# Minibinder substitutions against a *Belnapia moabensis* response regulator

The target is a response regulator from *Belnapia moabensis*, possibly one domain of the full protein.

Target sequence: MLKGKRILLVEDEAMLAMALEDMLTEEEATVIGPAASLEQALTITKEALREGGLDATVLDINIAGQQIWPVMELLRSNGVPIVVQTGYTNFHSSNAPVLHKPYSSTELVAALDDATTRMTPAV

Starting binder: SRSRERAERKIRRFIELYDEELASGDLDPEKARYLLFVLRYFEDRYPLSEEDRRKFREMKRTVEEKIQ

Computed backbone of the complex, before any changes:
Amino acid sequence: MLKGKRILLVEDEAMLAMALEDMLTEEEATVIGPAASLEQALTITKEALREGGLDATVLDINIAGQQIWPVMELLRSNGVPIVVQTGYTNFHSSNAPVLHKPYSSTELVAALDDATTRMTPAV
Amino acid sequence: SRSRERAERKIRRFIELYDEELASGDLDPEKARYLLFVLRYFEDRYPLSEEDRRKFREMKRTVEEKIQ
Repeated sequence: MLKGKRILLVEDEAMLAMALEDMLTEEEATVIGPAASLEQALTITKEALREGGLDATVLDINIAGQQIWPVMELLRSNGVPIVVQTGYTNFHSSNAPVLHKPYSSTELVAALDDATTRMTPAV
Repeated sequence: SRSRERAERKIRRFIELYDEELASGDLDPEKARYLLFVLRYFEDRYPLSEEDRRKFREMKRTVEEKIQ
């Protein structure tokens, strides 16, 4: 259940970002972003962490590859769950749920629910 | 009517973005597959005008051709 959750979107494909924002808004989440670049993602993440925090992130690693890693590190160091989305069929992560495009809104919600449960800080 | 106006603006903006993407020529089969998903998503959720419905049919055909 995503009602009242603050979800960061990092996605440079504007049409997909529109769809994701629409899906999350329908679930009554608060959408932070969308951020379409590394610089924008870093800025928005830092501001959001100061101004109420982040409950989860949907992050597309296909955007910039290596360039997105600083955003992932910032999120992880602050205990923010990450859902990775990708167009690569062979991508795997043991640290985060992975959504392979194309996916449904049901799959997105399930992945975010899973991420918030699995990524609970060990402290 | 504000809800209808917001929906219409979103559809207008989406069509603008689609036309920009197609003009760039940067629509490989992988991108085409998820764009088809996005097209179907908006078509299912929004009551489209006749003009917008025709445009969406055209967009889906173009995207489907890129997948093949």

All structures and outcomes described here were computed, and none was measured in a laboratory.

## Trial 1: Tyr41→Leu + Arg45→Asn

In the binder's second helix, Tyr41 lay against target Ala19, Asp22 and Met23 and hydrogen-bonded to Asp22, while Arg45 formed salt bridges with target Asp22 and Glu26. The variant ranked lower than the starting design. Leu41 met target Ala19, Leu20 and Ser105, and Asn45 met Met23. Neither engaged the two carboxylates, which probably explains the loss.

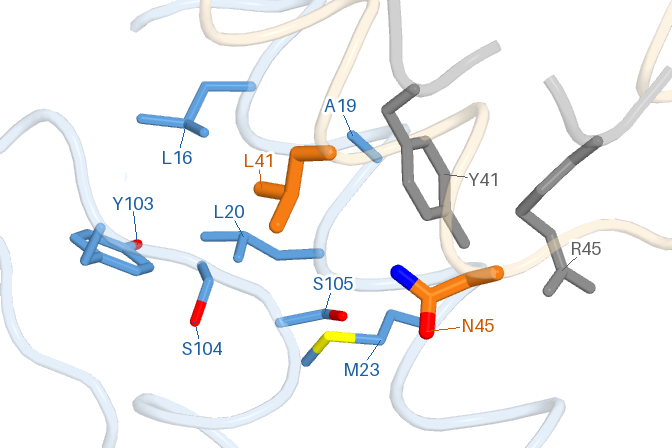
Tyr41→Leu + Arg45→Asn near target Ala19, Leu20, Met23 and Ser105, with old side chains gray, new ones orange and target residues blue. Throughout, dashed lines are the polar contacts of just the one model drawn; the text counts only contacts that most of the models share.

## Trial 2: Arg13→Lys + Arg45→Pro

Arg13, in the binder's first helix, rested on target Met18, and Arg45 paired with target Asp22 and Glu26. The calculation strongly disfavored the change, and no reliable binding arrangement emerged. Proline removes a positive charge and tends to break helices, making it the likelier, though unproven, cause.

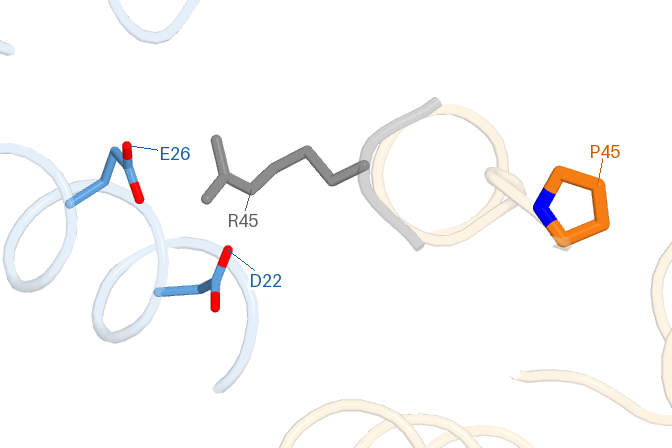
Arg45→Pro, laid onto the earlier design's pose, beside target Asp22 and Glu26.

## Trial 3: Lys10→Phe + Arg13→Lys + Val38→Ile + Tyr41→Trp

Binder Lys10 and Arg13 touched target Met18, and Lys10 also paired with Asp22. Binder Val38 sat against target Leu16 and Ala19, and Tyr41 hydrogen-bonded to Asp22. Predicted binding was reduced. The binder shifted, bringing Phe10 and Lys13 onto target Met15 and Met18, Ile38 onto Met15 and Leu16, and Trp41 toward Tyr103 and its neighbors. New salt bridges elsewhere apparently did not offset the loss of the original links to Asp22.

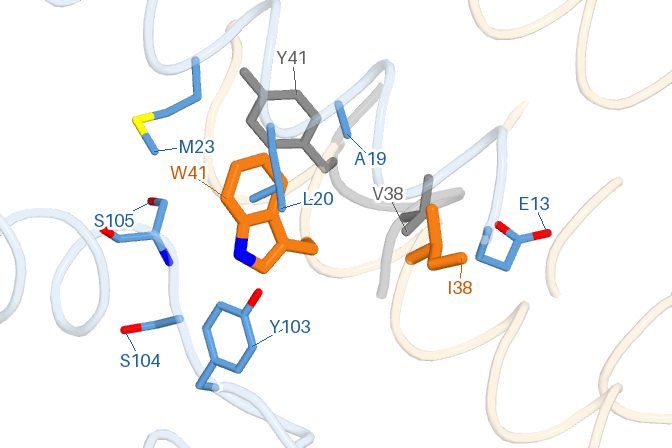
Tyr41→Trp + Val38→Ile, with target Ala19, Leu20, Met23 and Tyr103.

## Trial 4: Lys31→Ile + Tyr34→Val

Both second-helix residues engaged target Glu13, Lys31 by a salt bridge and Tyr34 by a hydrogen bond; Tyr34 also touched target Lys101. This pair was predicted to impair binding. Ile31 only grazed Glu13, and Val34 met target Leu16 and Lys101. Aliphatic side chains offer a carboxylate no polar partner, a plausible reason for the decline.

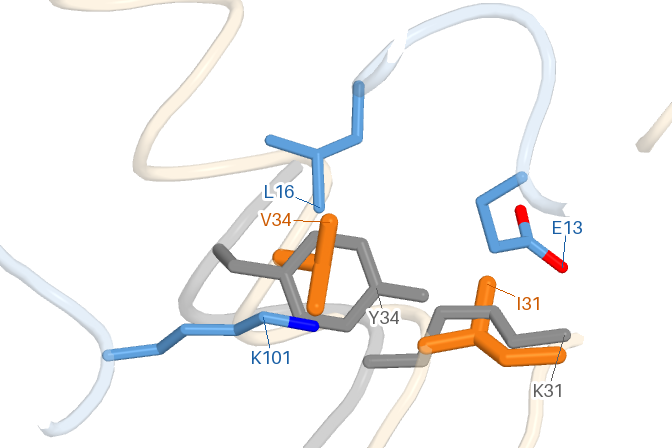
Tyr34→Val + Lys31→Ile near target Glu13, Leu16 and Lys101.

## Trial 5: Lys10→Glu + Val38→Ala

Binder Lys10 paired with target Asp22 and touched Met18, while Val38 covered target Leu16 and Ala19. Predicted affinity was far lower, and the binder could not be placed with confidence. Glutamate could repel Asp22, and alanine could leave a gap in the hydrophobic contact.

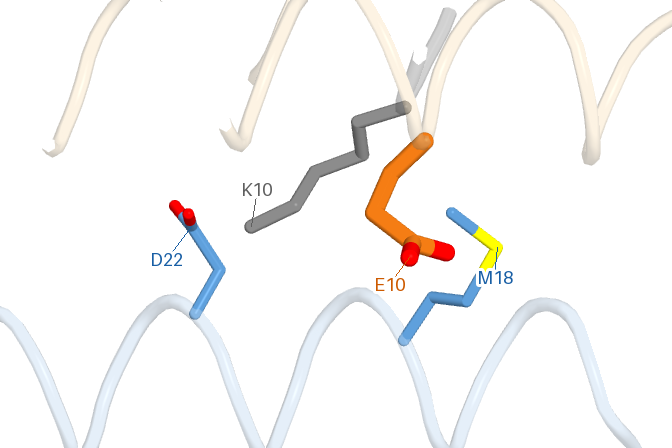
Lys10→Glu, laid onto the earlier design's pose, beside target Met18 and Asp22.

## Trial 6: Lys10→Tyr + Phe42→Leu

Binder Phe42 spanned target Met18, Ala19 and Asp22, two of which Lys10 also contacted. The variant ranked lower, with an uncertain binding position. Losing the lysine's charge, the broad aromatic face, or both may have been responsible.

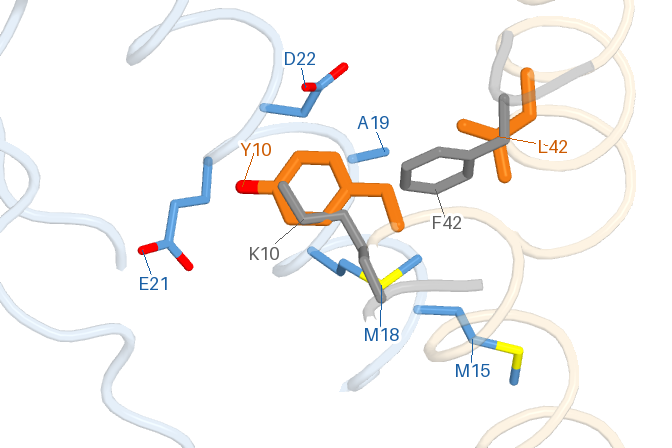
Lys10→Tyr + Phe42→Leu near target Met18, Ala19 and Asp22.

## Trial 7: Phe14→Leu + Leu17→Gln

On the binder's first helix, Phe14 touched target Met15 and Met18, and Leu17 touched Ala14 and Met15. The calculation favored this pair, and the variant became the incumbent. Leu14 retained Met15, while Gln17 reached all three target residues. Binder Tyr18 and Val38 also gained contact with Met15, and Phe37 with Leu16. The smaller residue at position 14 may have let the helices settle more closely, although neither substitution was tested alone.

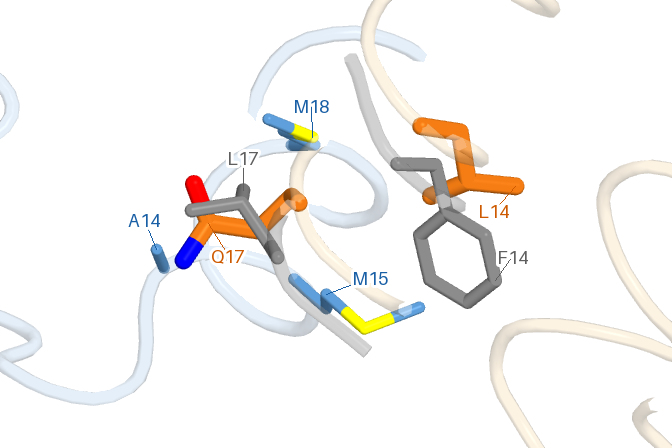
Leu17→Gln + Phe14→Leu, with target Ala14, Met15 and Met18.

## Trial 8: Tyr18→Lys + Tyr46→Ile

Binder Tyr18 leaned on target Met15, and Tyr46, in the loop after the second helix, hydrogen-bonded to target Asp22. Against the new incumbent, predicted binding was reduced. Neither replacement kept a consistent contact, and the binder moved, losing its Lys10 salt bridge. The tyrosines may have helped fix its orientation.

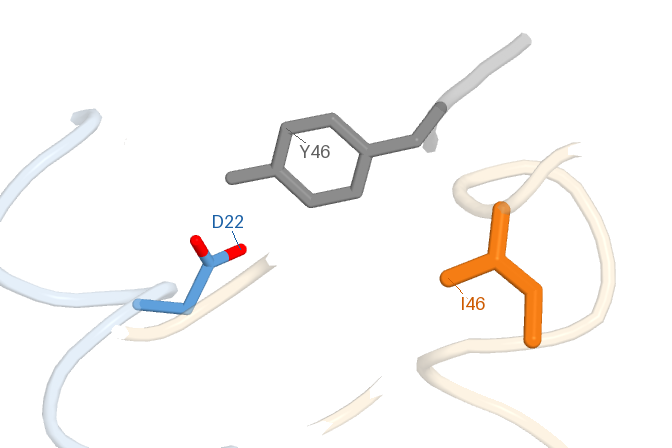
Tyr46→Ile beside target Asp22.

## Trial 9: Lys10→Trp + Gln17→His

Binder Lys10 supplied a salt bridge to target Asp22, and Gln17 lay across target Ala14, Met15 and Met18. The variant ranked far lower. Trp10 touched Met18 but could not replace the charge, and His17 kept only Met15. Binder Tyr18 and Phe42 each lost a methionine contact, suggesting that the rings fitted this surface poorly.

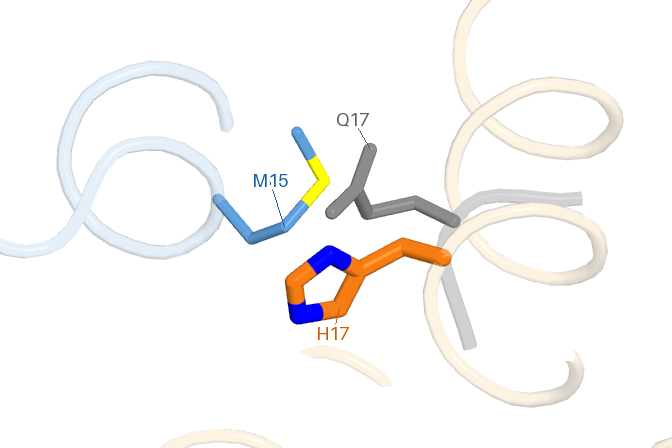
Gln17→His near target Met15, with the old binder laid onto the new pose.

## Trial 10: Lys10→Arg + Glu21→Ala

Binder Lys10 paired with target Asp22, whereas binder Glu21 only brushed target Ala14 and Met15. These substitutions were predicted to impair binding severely, and no dependable pose was found. The contacts do not explain this, since arginine keeps the charge and Glu21 was peripheral.

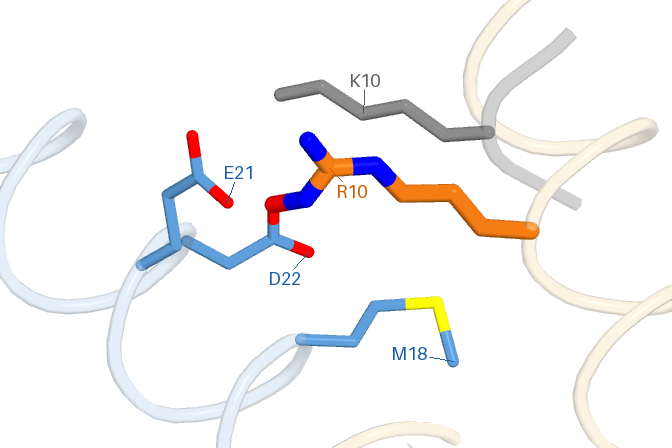
Lys10→Arg near target Met18, Glu21 and Asp22.

## Trial 11: Arg13→Glu + Leu35→Val

Binder Arg13 by now made only marginal contact with target Met18, and Leu35, in the second helix, rested on target Met15. Predicted affinity was higher, and both substitutions were carried forward. Binder Glu13 and Val35 made much the same contacts as their predecessors, so the cause is unclear. Glutamate might stabilize the first helix by pairing with its many basic residues.

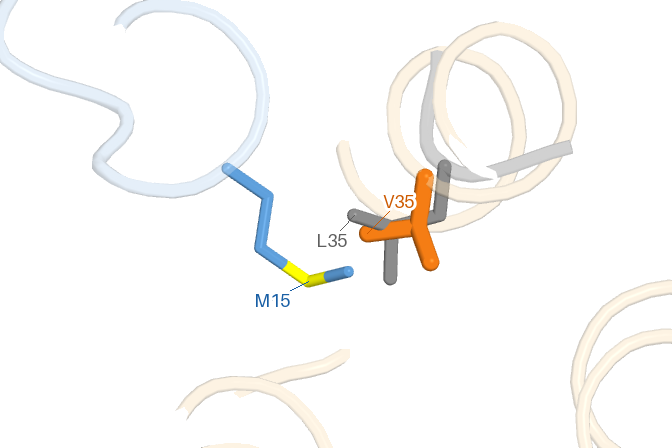
Leu35→Val beside target Met15.

## Trial 12: Tyr18→Phe + Lys31→Arg

Binder Tyr18 touched target Met15, and Lys31 formed a salt bridge with target Glu13. The variant was strongly disfavored by the calculation, which gave no trustworthy complex. Both changes were chemically conservative, and the known contacts offer no clear explanation.

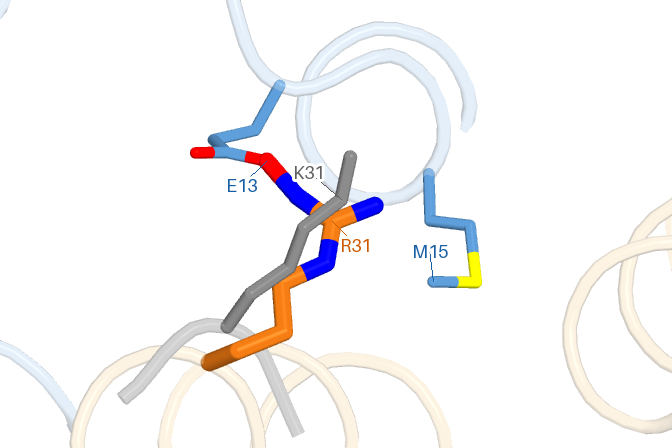
Lys31→Arg near target Glu13 and Met15.

## Trial 13: Gln17→Asn + Arg45→Gln

Binder Gln17 covered target Ala14, Met15 and Met18, while Arg45 paired with target Glu26. Predicted binding was greatly reduced. The shorter Asn17 reached only Met15, and neutral Gln45 merely skimmed Asp22 and Glu26. Binder Glu21 also came near the like-charged target Glu13. Reduced reach and poorer charge pairing probably both contributed.

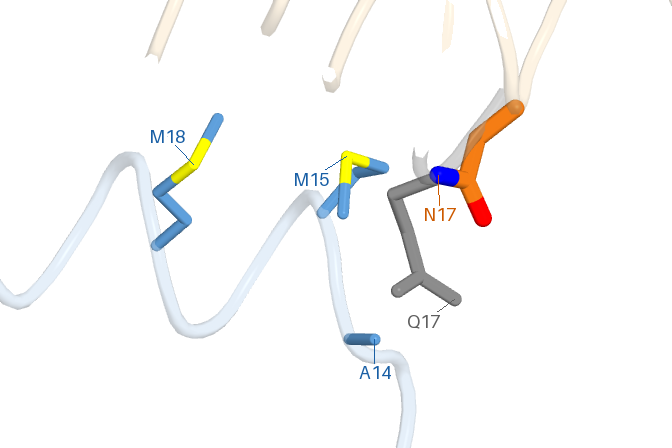
Gln17→Asn, with target Ala14, Met15 and Met18.

## Trial 14: Leu14→Gly + Glu21→Asn + Lys31→Glu + Val38→Ile

Binder Leu14, Glu21 and Val38 all touched target Met15, with Val38 also meeting Leu16 and Ala19; Lys31 paired with target Glu13. This combination ranked far below the incumbent. The binder shifted: Gly14 made only faint contact, Asn21 and Glu31 made none that persisted, and Ile38 lost Ala19. Glycine removes packing and weakens helices, and Glu31 could repel target Glu13, but the individual effects cannot be separated.

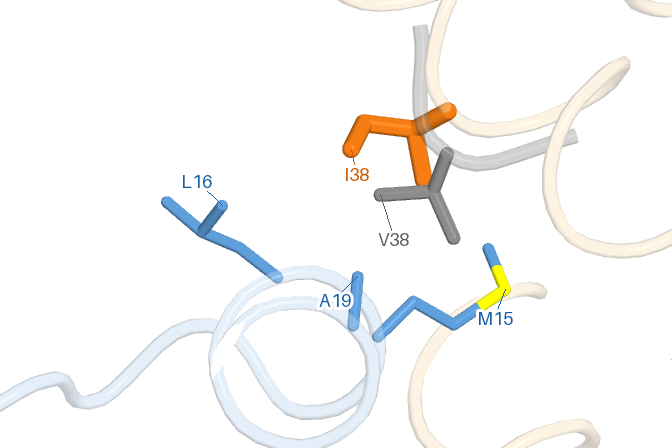
Val38→Ile near target Met15, Leu16 and Ala19.

## Trial 15: Gln17→Arg + Glu30→Gln + Arg45→Lys + Ser49→Val

Binder Gln17 lay over target Ala14, Met15 and Met18, and Arg45 paired with target Glu26. Glu30, in the second helix, and Ser49, in the following loop, had no lasting target contact. The set was predicted to improve binding and gave a new incumbent. Arg17 kept all three contacts, and Lys45 lay against Glu26 while preserving the salt bridge. Gln30 grazed target Gly87, Val49 stayed clear, and binder Tyr34 gained packing against target Glu13 and Leu16. A more positive binder may suit this acidic surface, though no single substitution can be credited.

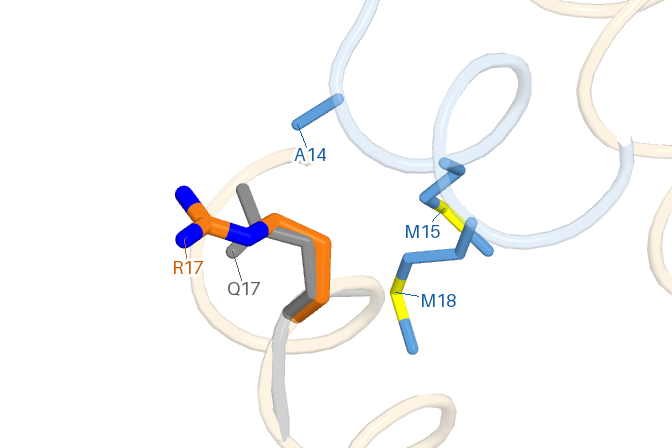
Gln17→Arg, with target Ala14, Met15 and Met18.

## Trial 16: Glu13→Asp + Arg17→Met + Tyr18→His + Phe37→Tyr

Binder Glu13, Arg17 and Tyr18 together covered target Ala14, Met15 and Met18, while Phe37 nestled among target Leu16, Met23, Pro102 and Tyr103. Predicted affinity was much lower. Met17 and His18 kept the earlier contacts, but Asp13 drew back from Met18. Tyr37 lost Leu16 while gaining a hydrogen bond to the backbone of target Tyr103. These modest changes explain the drop only partly; aspartate's weaker helix preference or the lost positive charge may also have mattered.

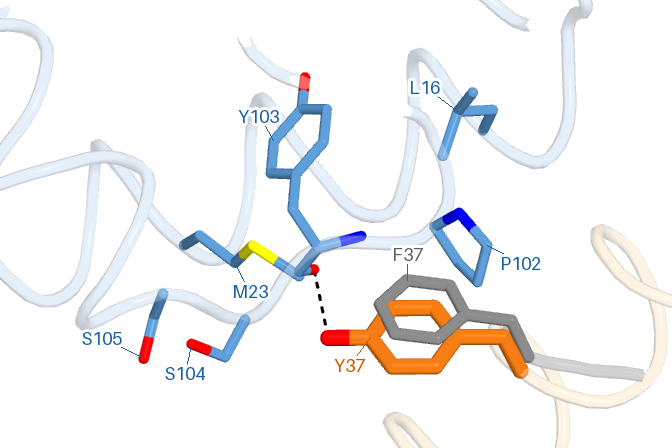
Phe37→Tyr among target Leu16, Met23, Pro102 and Tyr103.

## Trial 17: Lys10→Arg + Glu21→Lys + Lys31→Tyr + Tyr41→Asn

Binder Lys10 and Tyr41 both bonded to target Asp22, with Tyr41 also covering Ala19 and Met23. Binder Lys31 touched target Glu13, and Glu21 lightly brushed target Ala14 and Met15. The calculation strongly disfavored the variant and left its placement unresolved. Asparagine probably lacked the reach and surface of Tyr41, though any of the accompanying changes could have contributed.

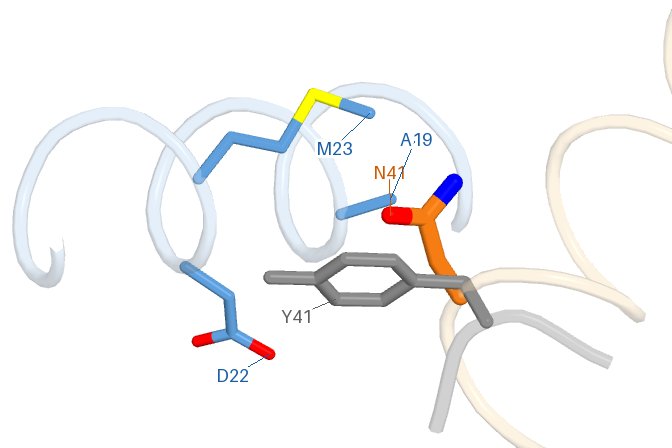
Tyr41→Asn near target Ala19, Asp22 and Met23.

## The resulting design

The best design came from trial 15 and ranked far higher than the start, with a confidently predicted interface. It carried Arg13→Glu + Phe14→Leu + Leu17→Arg + Glu30→Gln + Leu35→Val + Arg45→Lys + Ser49→Val.

Final binder: SRSRERAERKIRELIERYDEELASGDLDPQKARYVLFVLRYFEDKYPLVEEDRRKFREMKRTVEEKIQ

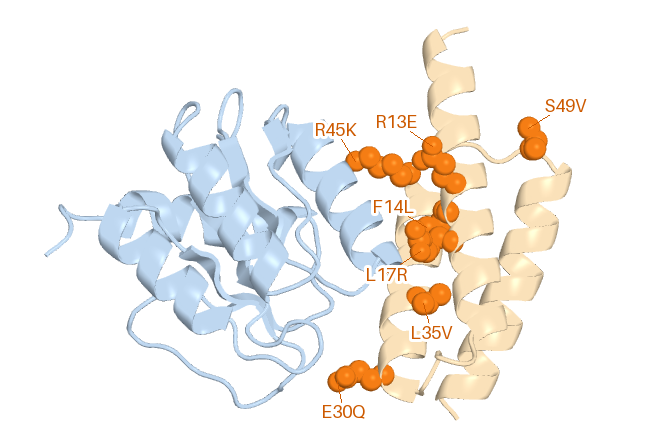
The final complex, with the target pale blue, the binder pale orange and side chains that differ from the start shown as orange spheres.

## What the target wants from a binder

The predictions favored hydrophobic cover for target Met15, Leu16, Met18, Ala19 and Met23. Modest aliphatic side chains served at binder positions 14, 35 and 38, and aromatic rings at Tyr18, Phe37 and Phe42. Position 17 did best with long, polar glutamine or arginine lying across target Ala14, Met15 and Met18.

Around this patch, the calculations favored partners for the target's carboxylates: binder Lys10, Tyr41 and Tyr46 for Asp22, a positive side chain at position 45 for Glu26, and Lys31 and Tyr34 beside target Glu13.

Disfavored variants often removed those partners, put acids opposite acids, or introduced proline or glycine into a helix. Every variant that altered binder Lys10, Tyr18, Glu21, Lys31, Val38 or Tyr41 ranked lower, even with similar chemistry. Because substitutions always came in groups, these preferences remain inferences about individual positions.